The target is a CesD/SycD/LcrH family type III secretion system chaperone from Endonucleobacter.

Target sequence: MQETHISGKNLSDKRLWLAYLAQGGTLRERRGLSQNQMDTIYQAGFGYYSSKNYKESLVIFKYLSLLDHRNYSYLLGLGVTLKEIKQYNEALAVLGCAIHIDATDPRAYICMAACMIELNNFTDAAVFLHKAEGKAKKSTKWIGELHQIKKLKPFTNNN

Starting nanobody, numbered sequentially along the chain: QVQLQESGGGTVQPGGSLKLSCSAAPETYKRLFNVGWFRQAPGQEREFVAGINLLIDKTYYADSVKGRFTISRDNAMNAVYLQMNSVKAEDTAVYYCAANVVWSSRLSPEDADYWGQGTQVTVSS

In silico complex, binder last:
Amino acid sequence: MQETHISGKNLSDKRLWLAYLAQGGTLRERRGLSQNQMDTIYQAGFGYYSSKNYKESLVIFKYLSLLDHRNYSYLLGLGVTLKEIKQYNEALAVLGCAIHIDATDPRAYICMAACMIELNNFTDAAVFLHKAEGKAKKSTKWIGELHQIKKLKPFTNNN
Amino acid sequence: QVQLQESGGGTVQPGGSLKLSCSAAPETYKRLFNVGWFRQAPGQEREFVAGINLLIDKTYYADSVKGRFTISRDNAMNAVYLQMNSVKAEDTAVYYCAANVVWSSRLSPEDADYWGQGTQVTVSS
Repeated sequence: MQETHISGKNLSDKRLWLAYLAQGGTLRERRGLSQNQMDTIYQAGFGYYSSKNYKESLVIFKYLSLLDHRNYSYLLGLGVTLKEIKQYNEALAVLGCAIHIDATDPRAYICMAACMIELNNFTDAAVFLHKAEGKAKKSTKWIGELHQIKKLKPFTNNN
Repeated sequence: QVQLQESGGGTVQPGGSLKLSCSAAPETYKRLFNVGWFRQAPGQEREFVAGINLLIDKTYYADSVKGRFTISRDNAMNAVYLQMNSVKAEDTAVYYCAANVVWSSRLSPEDADYWGQGTQVTVSS
């Protein structure tokens, strides 16, 4: 799924990718990136997301997911960015892949539930929030996520 | 390479029972969202029978089999089962297991990423 979006005609920001290649970059050069270099690119994407620069964040997380399509943080970053630009079905697809990589992390479940609420699928959203809560309660590092879950639950009770 | 393995097909008398199995390697099974059964009788189009969404434990059935067929899962065996009870002549078909790895609430043929090879069920008097 995500490689089709990254390699393909469905992702609108290939201008930035092509600009990278025009500077003499190649796909081989990107395959040689160290984990420290990948982390630096990731932090840039996270920075753009946090500053609400979702166009830039989208390009970065698409790029990271192309380079490593089995990384939870890259898929999560792509999914939350897609949600912010209201591409909910695309977000659901990417976040589902993230769950396959790490089913113990509550964040992708929470984001999927938020997308489902926006799509008026309240029944499935409630199930996802319940599952996310069970996972978040297993560690105090997820206190913020428990707060997010509590804020979203009332929306699943609407008629 | 075959990702889904069906078993349990065979001949059964009307009113009898049969249990079909669909299994996958552990690493494949962990990635599935839906597993379901479709069937195709000679000269007919493939039709949906039953499905289960493994992430939310939601089962769903074609009207023609409700109350007679039950779909279930066994995570320890990486398998999904179709228990066929009170079978009828019209249940005669090749049964195909199918599954998807991209989120959907239900399985459709368009969403299926994996298909089994099929197993024959014959209801004969």

All structures and binding outcomes here are computed predictions, and none comes from a laboratory measurement.

The first variant, L55I+D111N, underperforms the starting design in silico. Binder Leu55, in CDR2, originally rests against target Ile99 and Phe128 and forms a backbone hydrogen bond with Lys131, while binder Asp111, in CDR3, has no lasting contact. The variant cannot be placed reliably on the target, so its contacts are unknown. Isoleucine branches closer to the backbone than leucine, and asparagine removes a charge, but their effects cannot be separated here. The starting design remains the current lead.

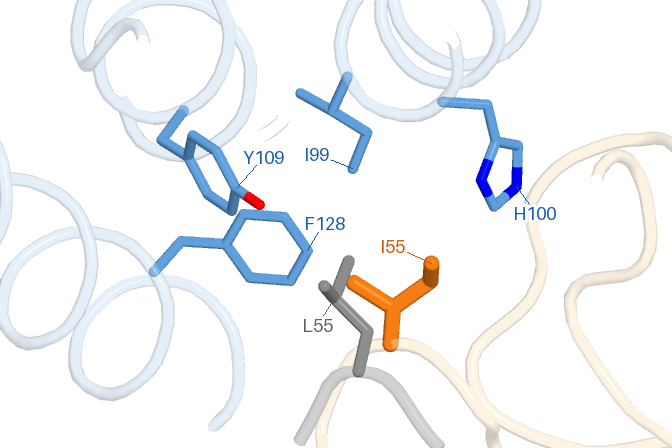
L55I near target Ile99, His100, Tyr109 and Phe128, with the old side chain in gray, the new one in orange and target residues in blue. These views use one predicted model apiece and draw its polar contacts as dashes; a bond that most other predictions lack is treated as absent in the text.

L32P+I56E underperforms the current lead by a wide margin. Binder Leu32, in CDR1, only grazes target His100, whereas Ile56, in CDR2, lies against target Val127 and Phe128. No dependable pose emerges after the substitutions. Glutamate may be costly to bury against this nonpolar patch, and proline may distort CDR1 by restricting its backbone.

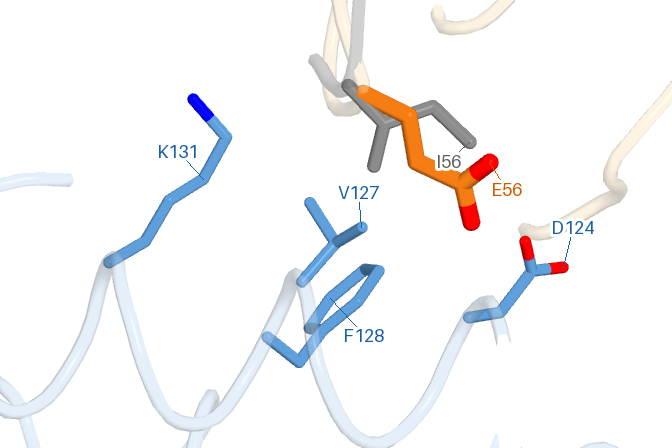
I56E in an overlay of the two designs, beside target Asp124, Val127, Phe128 and Lys131.

With I56L+W103L, the design again falls far behind in silico. In the current lead, Ile56 covers target Val127 and Phe128, and Trp103 of CDR3 spreads across target Leu92, Met112, Met116 and Phe128. Both replacements are hydrophobic, yet the variant's placement is uncertain. This suggests that size or shape matters at one or both positions: leucine cannot span the surface that an indole ring does.

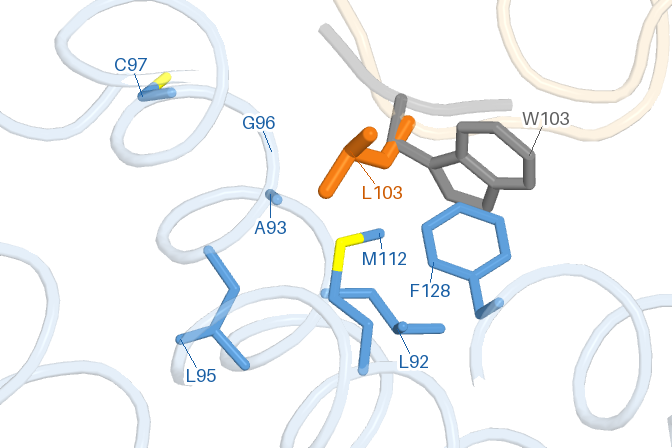
W103L in an overlay, with target residues including Leu92, Met112 and Phe128.

F33L, a single substitution in CDR1, strongly underperforms the current lead. Binder Phe33 sits against target Gly96 and His100, about a helical turn apart, and with leucine there is no convincing complex. Glycine leaves an open spot on a helix surface, and a flat aromatic ring probably covers it better than a smaller, branched side chain.

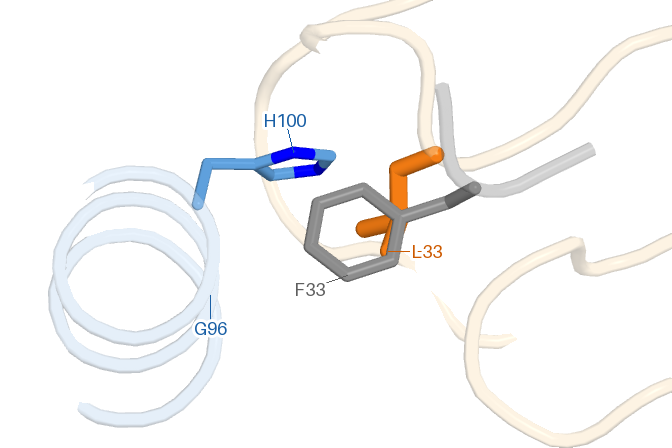
F33L next to target Gly96 and His100.

The pair L32K+L55A also fares much worse in silico. Binder Leu32 starts with only a glancing contact to target His100, while Leu55 engages target Ile99 and Phe128. The variant has no reliable pose to inspect. Alanine would give up most of that nonpolar contact, although the charge introduced at position 32 could contribute too.

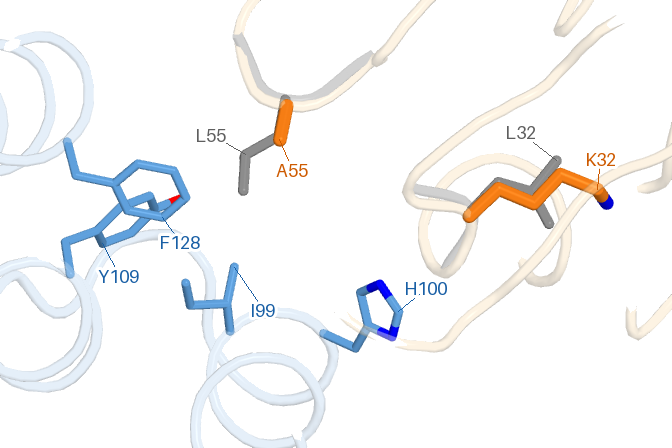
L32K+L55A in an overlay, with target Ile99, His100, Tyr109 and Phe128.

K30F underperforms heavily. Binder Lys30, in CDR1, merely brushes target His100, yet with phenylalanine in its place the nanobody no longer docks with confidence. So faint an original contact does not explain so large a loss.

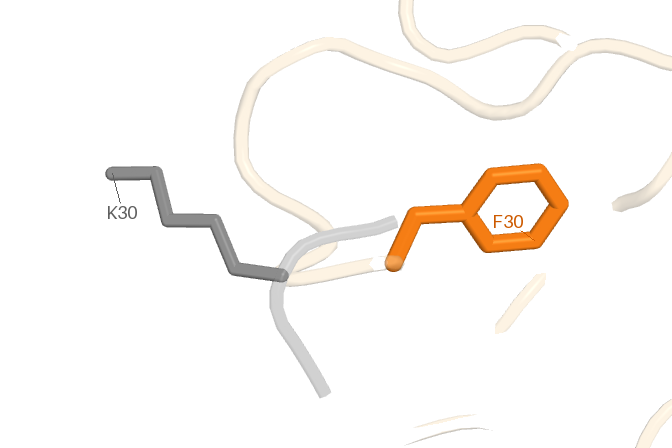
K30F in an overlay, with no target residue near enough to draw.

F33N+W103F lands far below the current lead. It alters both the binder ring that covers target Gly96 and His100 and the one that reaches target Leu92, Met112, Met116 and Phe128, and leaves no trustworthy pose. Asparagine is small and polar, and phenylalanine is less extensive than tryptophan, so lost packing at either site is plausible.

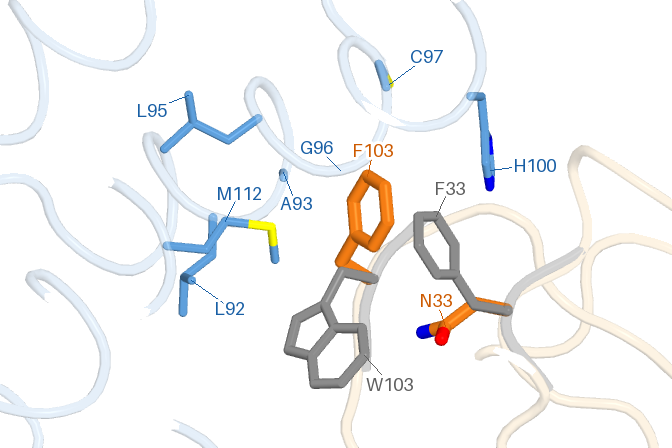
F33N+W103F in an overlay, with target residues including Leu92, Gly96, His100 and Met112.

R31H outperforms the current lead in silico. Binder Arg31, in CDR1, makes a backbone hydrogen bond with target His100. His31 keeps that bond and also packs against His100, and the pose shifts. A compact ring may settle against the target's histidine more readily than a long, flexible, charged side chain. The R31H variant becomes the current lead.

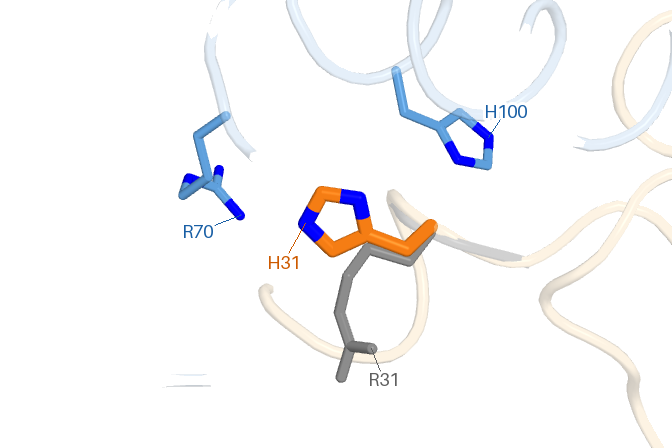
R31H in an overlay, beside target Arg70 and His100.

Adding K30L+L55I makes the design underperform by a large margin. In the current lead, Lys30 still only skims target His100, and Leu55 retains its packing with target Ile99 and Phe128 and its backbone bond to Lys131. The variant's position on the target is unresolved, and this comparison cannot assign the loss to either substitution.

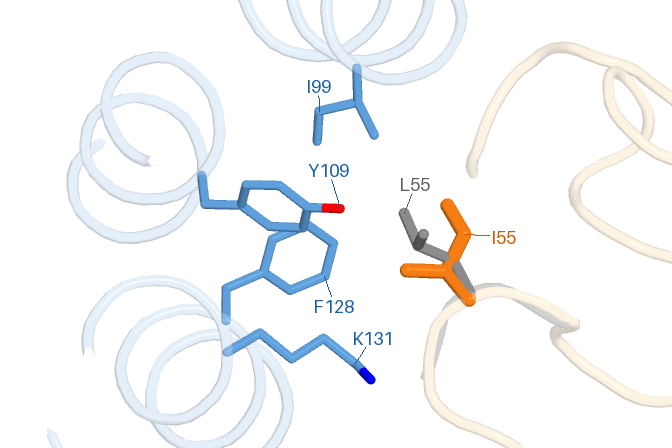
L55I in an overlay, with target Ile99, Tyr109, Phe128 and Lys131.

L32N on its own does far worse than the current lead. Binder Leu32 hardly reaches target His100, but the asparagine variant yields no credible complex. Direct contact offers little explanation. A hydrophobic side chain here may instead help to hold CDR1 in shape.

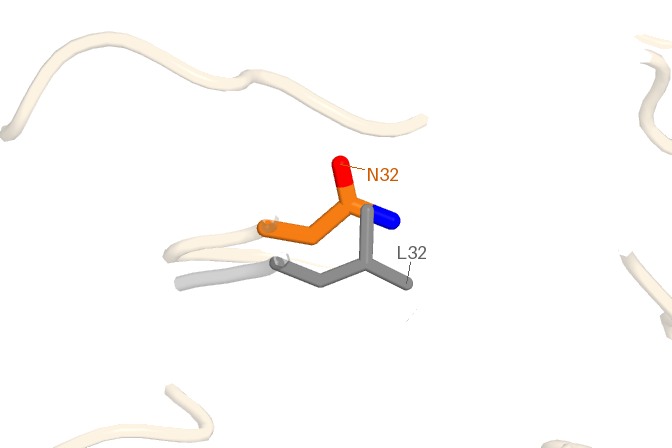
L32N, with no target residue within drawing range.

K30L alone sharply underperforms in silico. Exchanging binder Lys30, with its marginal contact to target His100, for leucine leaves the pose uncertain, for reasons the contacts do not reveal. It follows that the loss with K30L+L55I need not have come from L55I.

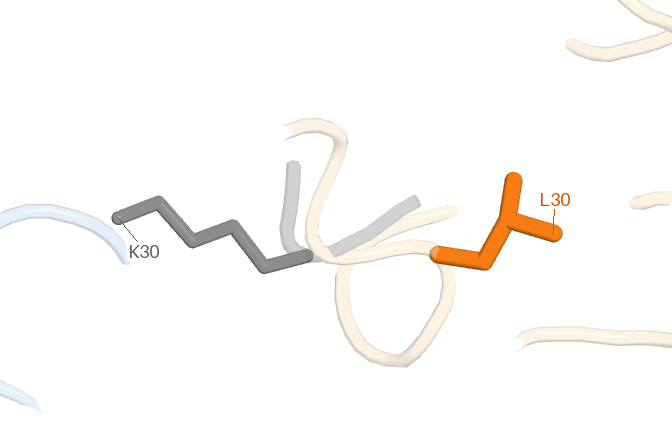
K30L in an overlay, without any target residue close enough to show.

S108R performs about level with the current lead. Neither serine nor arginine at this CDR3 position holds a steady contact with the target, although the pose moves. Lying outside the interface probably lets the site accept a larger, charged residue. The substitution is not carried forward.

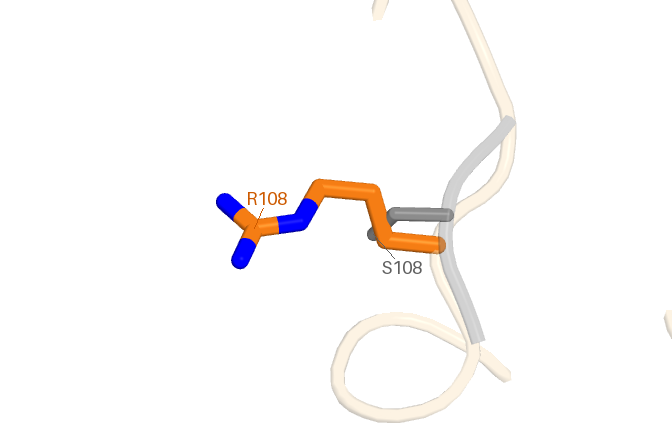
S108R, with no target residue close enough to appear.

L55I+D113P greatly underperforms. Binder Leu55 contacts target Ile99, Phe128 and Lys131, while Asp113 in CDR3 has no persistent partner on the target. The variant cannot be positioned with confidence. Proline could disturb CDR3 without touching the target, and the altered branching at position 55 may also play a part.

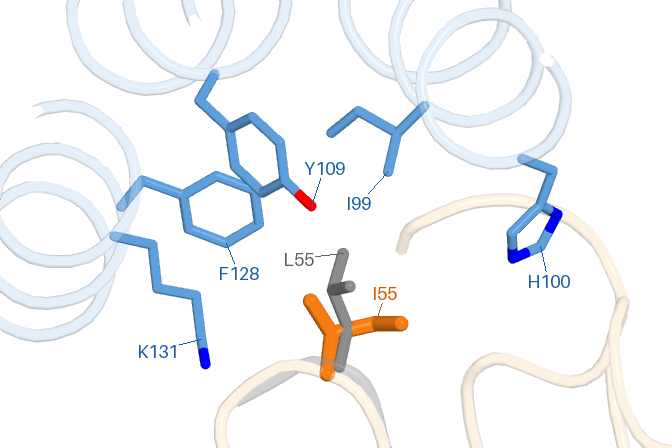
L55I in an overlay, among target Ile99, His100, Tyr109, Phe128 and Lys131.

For F33K+S105P, the computed result is far poorer than for the current lead. Binder Phe33 covers target Gly96 and His100, and Ser105 in CDR3 hydrogen-bonds to target Asp124. No clear docking arrangement survives. Lysine puts a charge where a ring lay, and proline has neither a hydroxyl nor a backbone NH to donate, so either could be responsible.

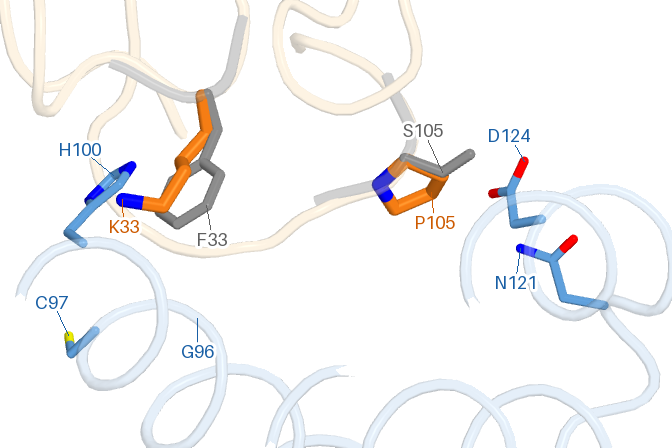
F33K+S105P in an overlay, with target residues including Gly96, His100 and Asp124.

W103S+Y114N underperforms severely in silico. Of these CDR3 residues, Trp103 occupies the target's hydrophobic patch around Met112, Met116 and Phe128, while Tyr114 makes no stable contact. The variant's contacts cannot be read reliably. Shrinking tryptophan to serine is the more direct explanation, though a structural role for Tyr114 is not excluded.

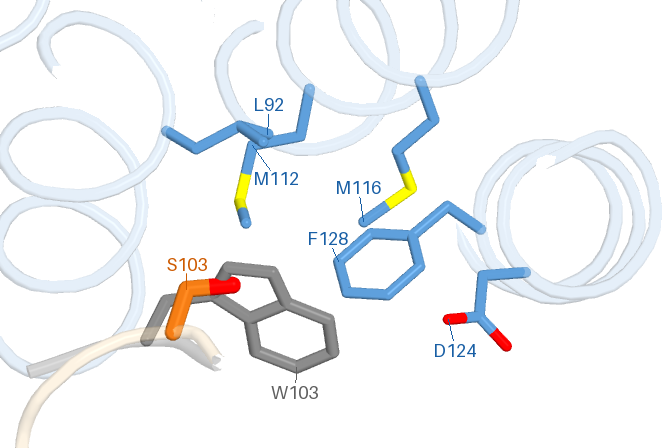
W103S in an overlay, facing target Leu92, Met112, Met116, Asp124 and Phe128.

K30F+L55Y trails the current lead by a long way. Aromatic rings replace binder Lys30, at the fringe of target His100, and Leu55, against target Ile99 and Phe128, and no well-defined complex results. Tyrosine may be too bulky for its site, but K30F was already damaging alone in the starting design.

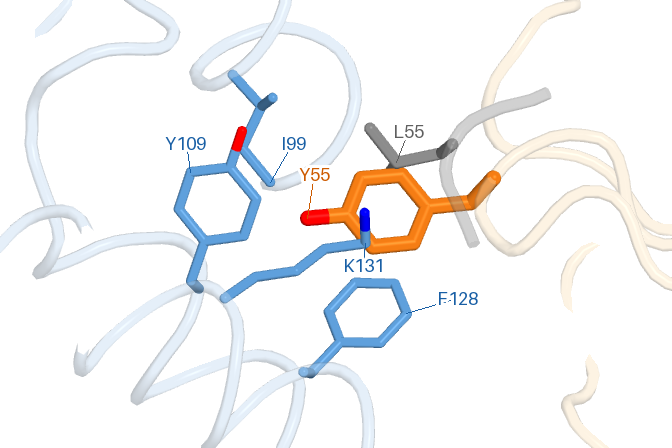
L55Y beside target Ile99, Tyr109, Phe128 and Lys131.

With L32I+L55I, the variant outperforms the current lead in silico. The pose shifts, and where binder Leu32 only grazed target His100, Ile32 forms a backbone hydrogen bond with it. Binder Ile55 keeps the packing against target Ile99 and Phe128 and extends it to Gly96 and His100. The backbone bond to target Lys131 passes from binder position 55 to Ile56.

Elsewhere, binder His31 gains contact with target Cys97, and binder Leu54 with target His100. In exchange, binder Phe33 leaves His100, binder Val102 leaves target Ala93, and a salt bridge between binder Lys58 and target Asp124 is lost. The two β-branched side chains may seat the loops more snugly on the helix bearing His100. Every earlier variant containing L55I underperformed, but neither substitution has been tested alone, so the credit belongs to the pair. Both join R31H in the current lead.

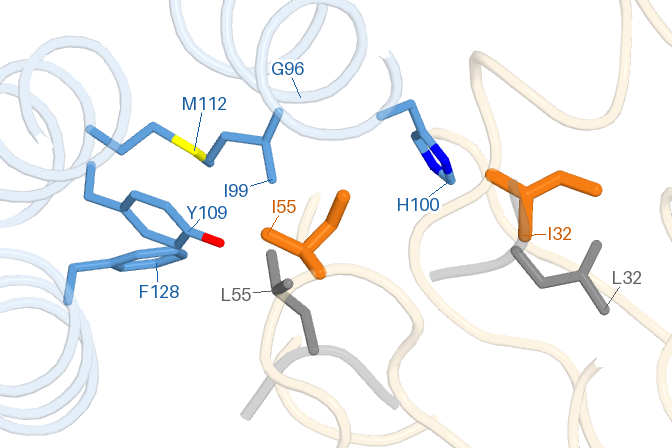
L32I+L55I with target Gly96, Ile99, His100, Tyr109, Met112 and Phe128.

K30L+D111N outperforms this current lead by a wide margin. Binder Lys30 now lightly touches target His69, Gly96, Cys97 and His100, and Leu30 replaces those loose contacts with packing against target His100 and Ile101. Binder Asn111, like the aspartate before it, has no steady contact. In CDR2, Ile55 gains a backbone hydrogen bond to target Tyr109, and Ile56 adds packing against target Lys131.

K30L alone was strongly unfavorable in an earlier background. One reading is that the shifted pose now brings a nonpolar partner, target Ile101, within leucine's reach. An indirect contribution from D111N is also possible. Both substitutions are kept.

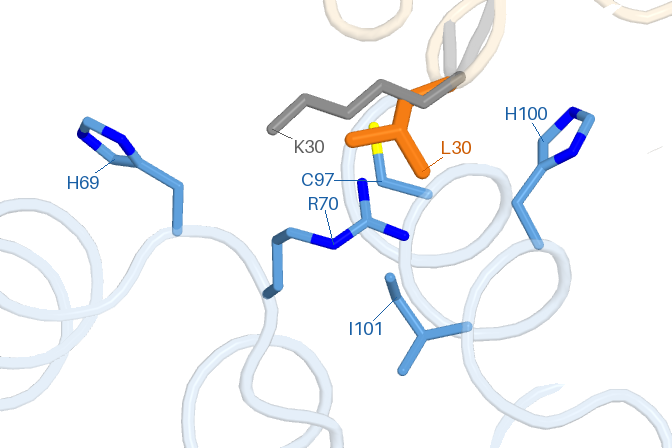
K30L near target His69, Arg70, Cys97, His100 and Ile101.

The best design overall carries K30L+R31H+L32I+L55I+D111N. It far outperforms the starting nanobody in silico, and its interface is predicted with confidence.

Final sequence: QVQLQESGGGTVQPGGSLKLSCSAAPETYLHIFNVGWFRQAPGQEREFVAGINLIIDKTYYADSVKGRFTISRDNAMNAVYLQMNSVKAEDTAVYYCAANVVWSSRLSPENADYWGQGTQVTVSS

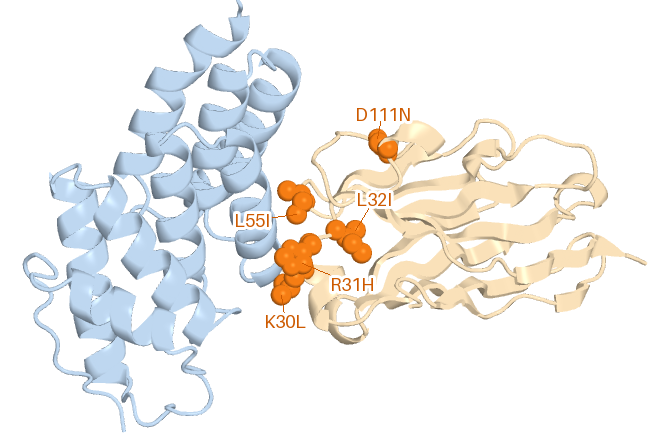
The whole final complex, with the target in pale blue, the binder in pale orange and side chains that differ from the start as orange spheres.

The predictions favor a binder that covers the target's helical surface, from Gly96 to Ile101 and from Asp124 to Lys131, with closely fitted nonpolar and aromatic side chains supported by backbone hydrogen bonds. Target His100 is the focus of CDR1, taking backbone bonds from binder Tyr29 and Ile32. In that loop, the favored residues are leucine at 30 against target His100 and Ile101, histidine at 31 against Cys97, an aliphatic residue at 32, and phenylalanine at 33 over Gly96.

In CDR2, the predictions favor medium-sized aliphatic side chains: Leu54 against target His100, Ile55 against Gly96, Ile99 and His100, and Ile56 against Val127, Phe128 and Lys131. In CDR3, they favor keeping Trp103, which finally lies against target Met116, Asp124 and Phe128 and hydrogen-bonds to Asp124.

They disfavor leucine at binder position 33, asparagine at 32 and, in the backgrounds tested, phenylalanine at 30. Variants that shrink Trp103, replace Ile56, put alanine or tyrosine at 55, or add proline to a loop also fare poorly, though that evidence comes only from paired substitutions. The preferences for Leu30 and Ile55 depend on context, since both appear in poor variants and are favored only in designs that also carry His31 and Ile32.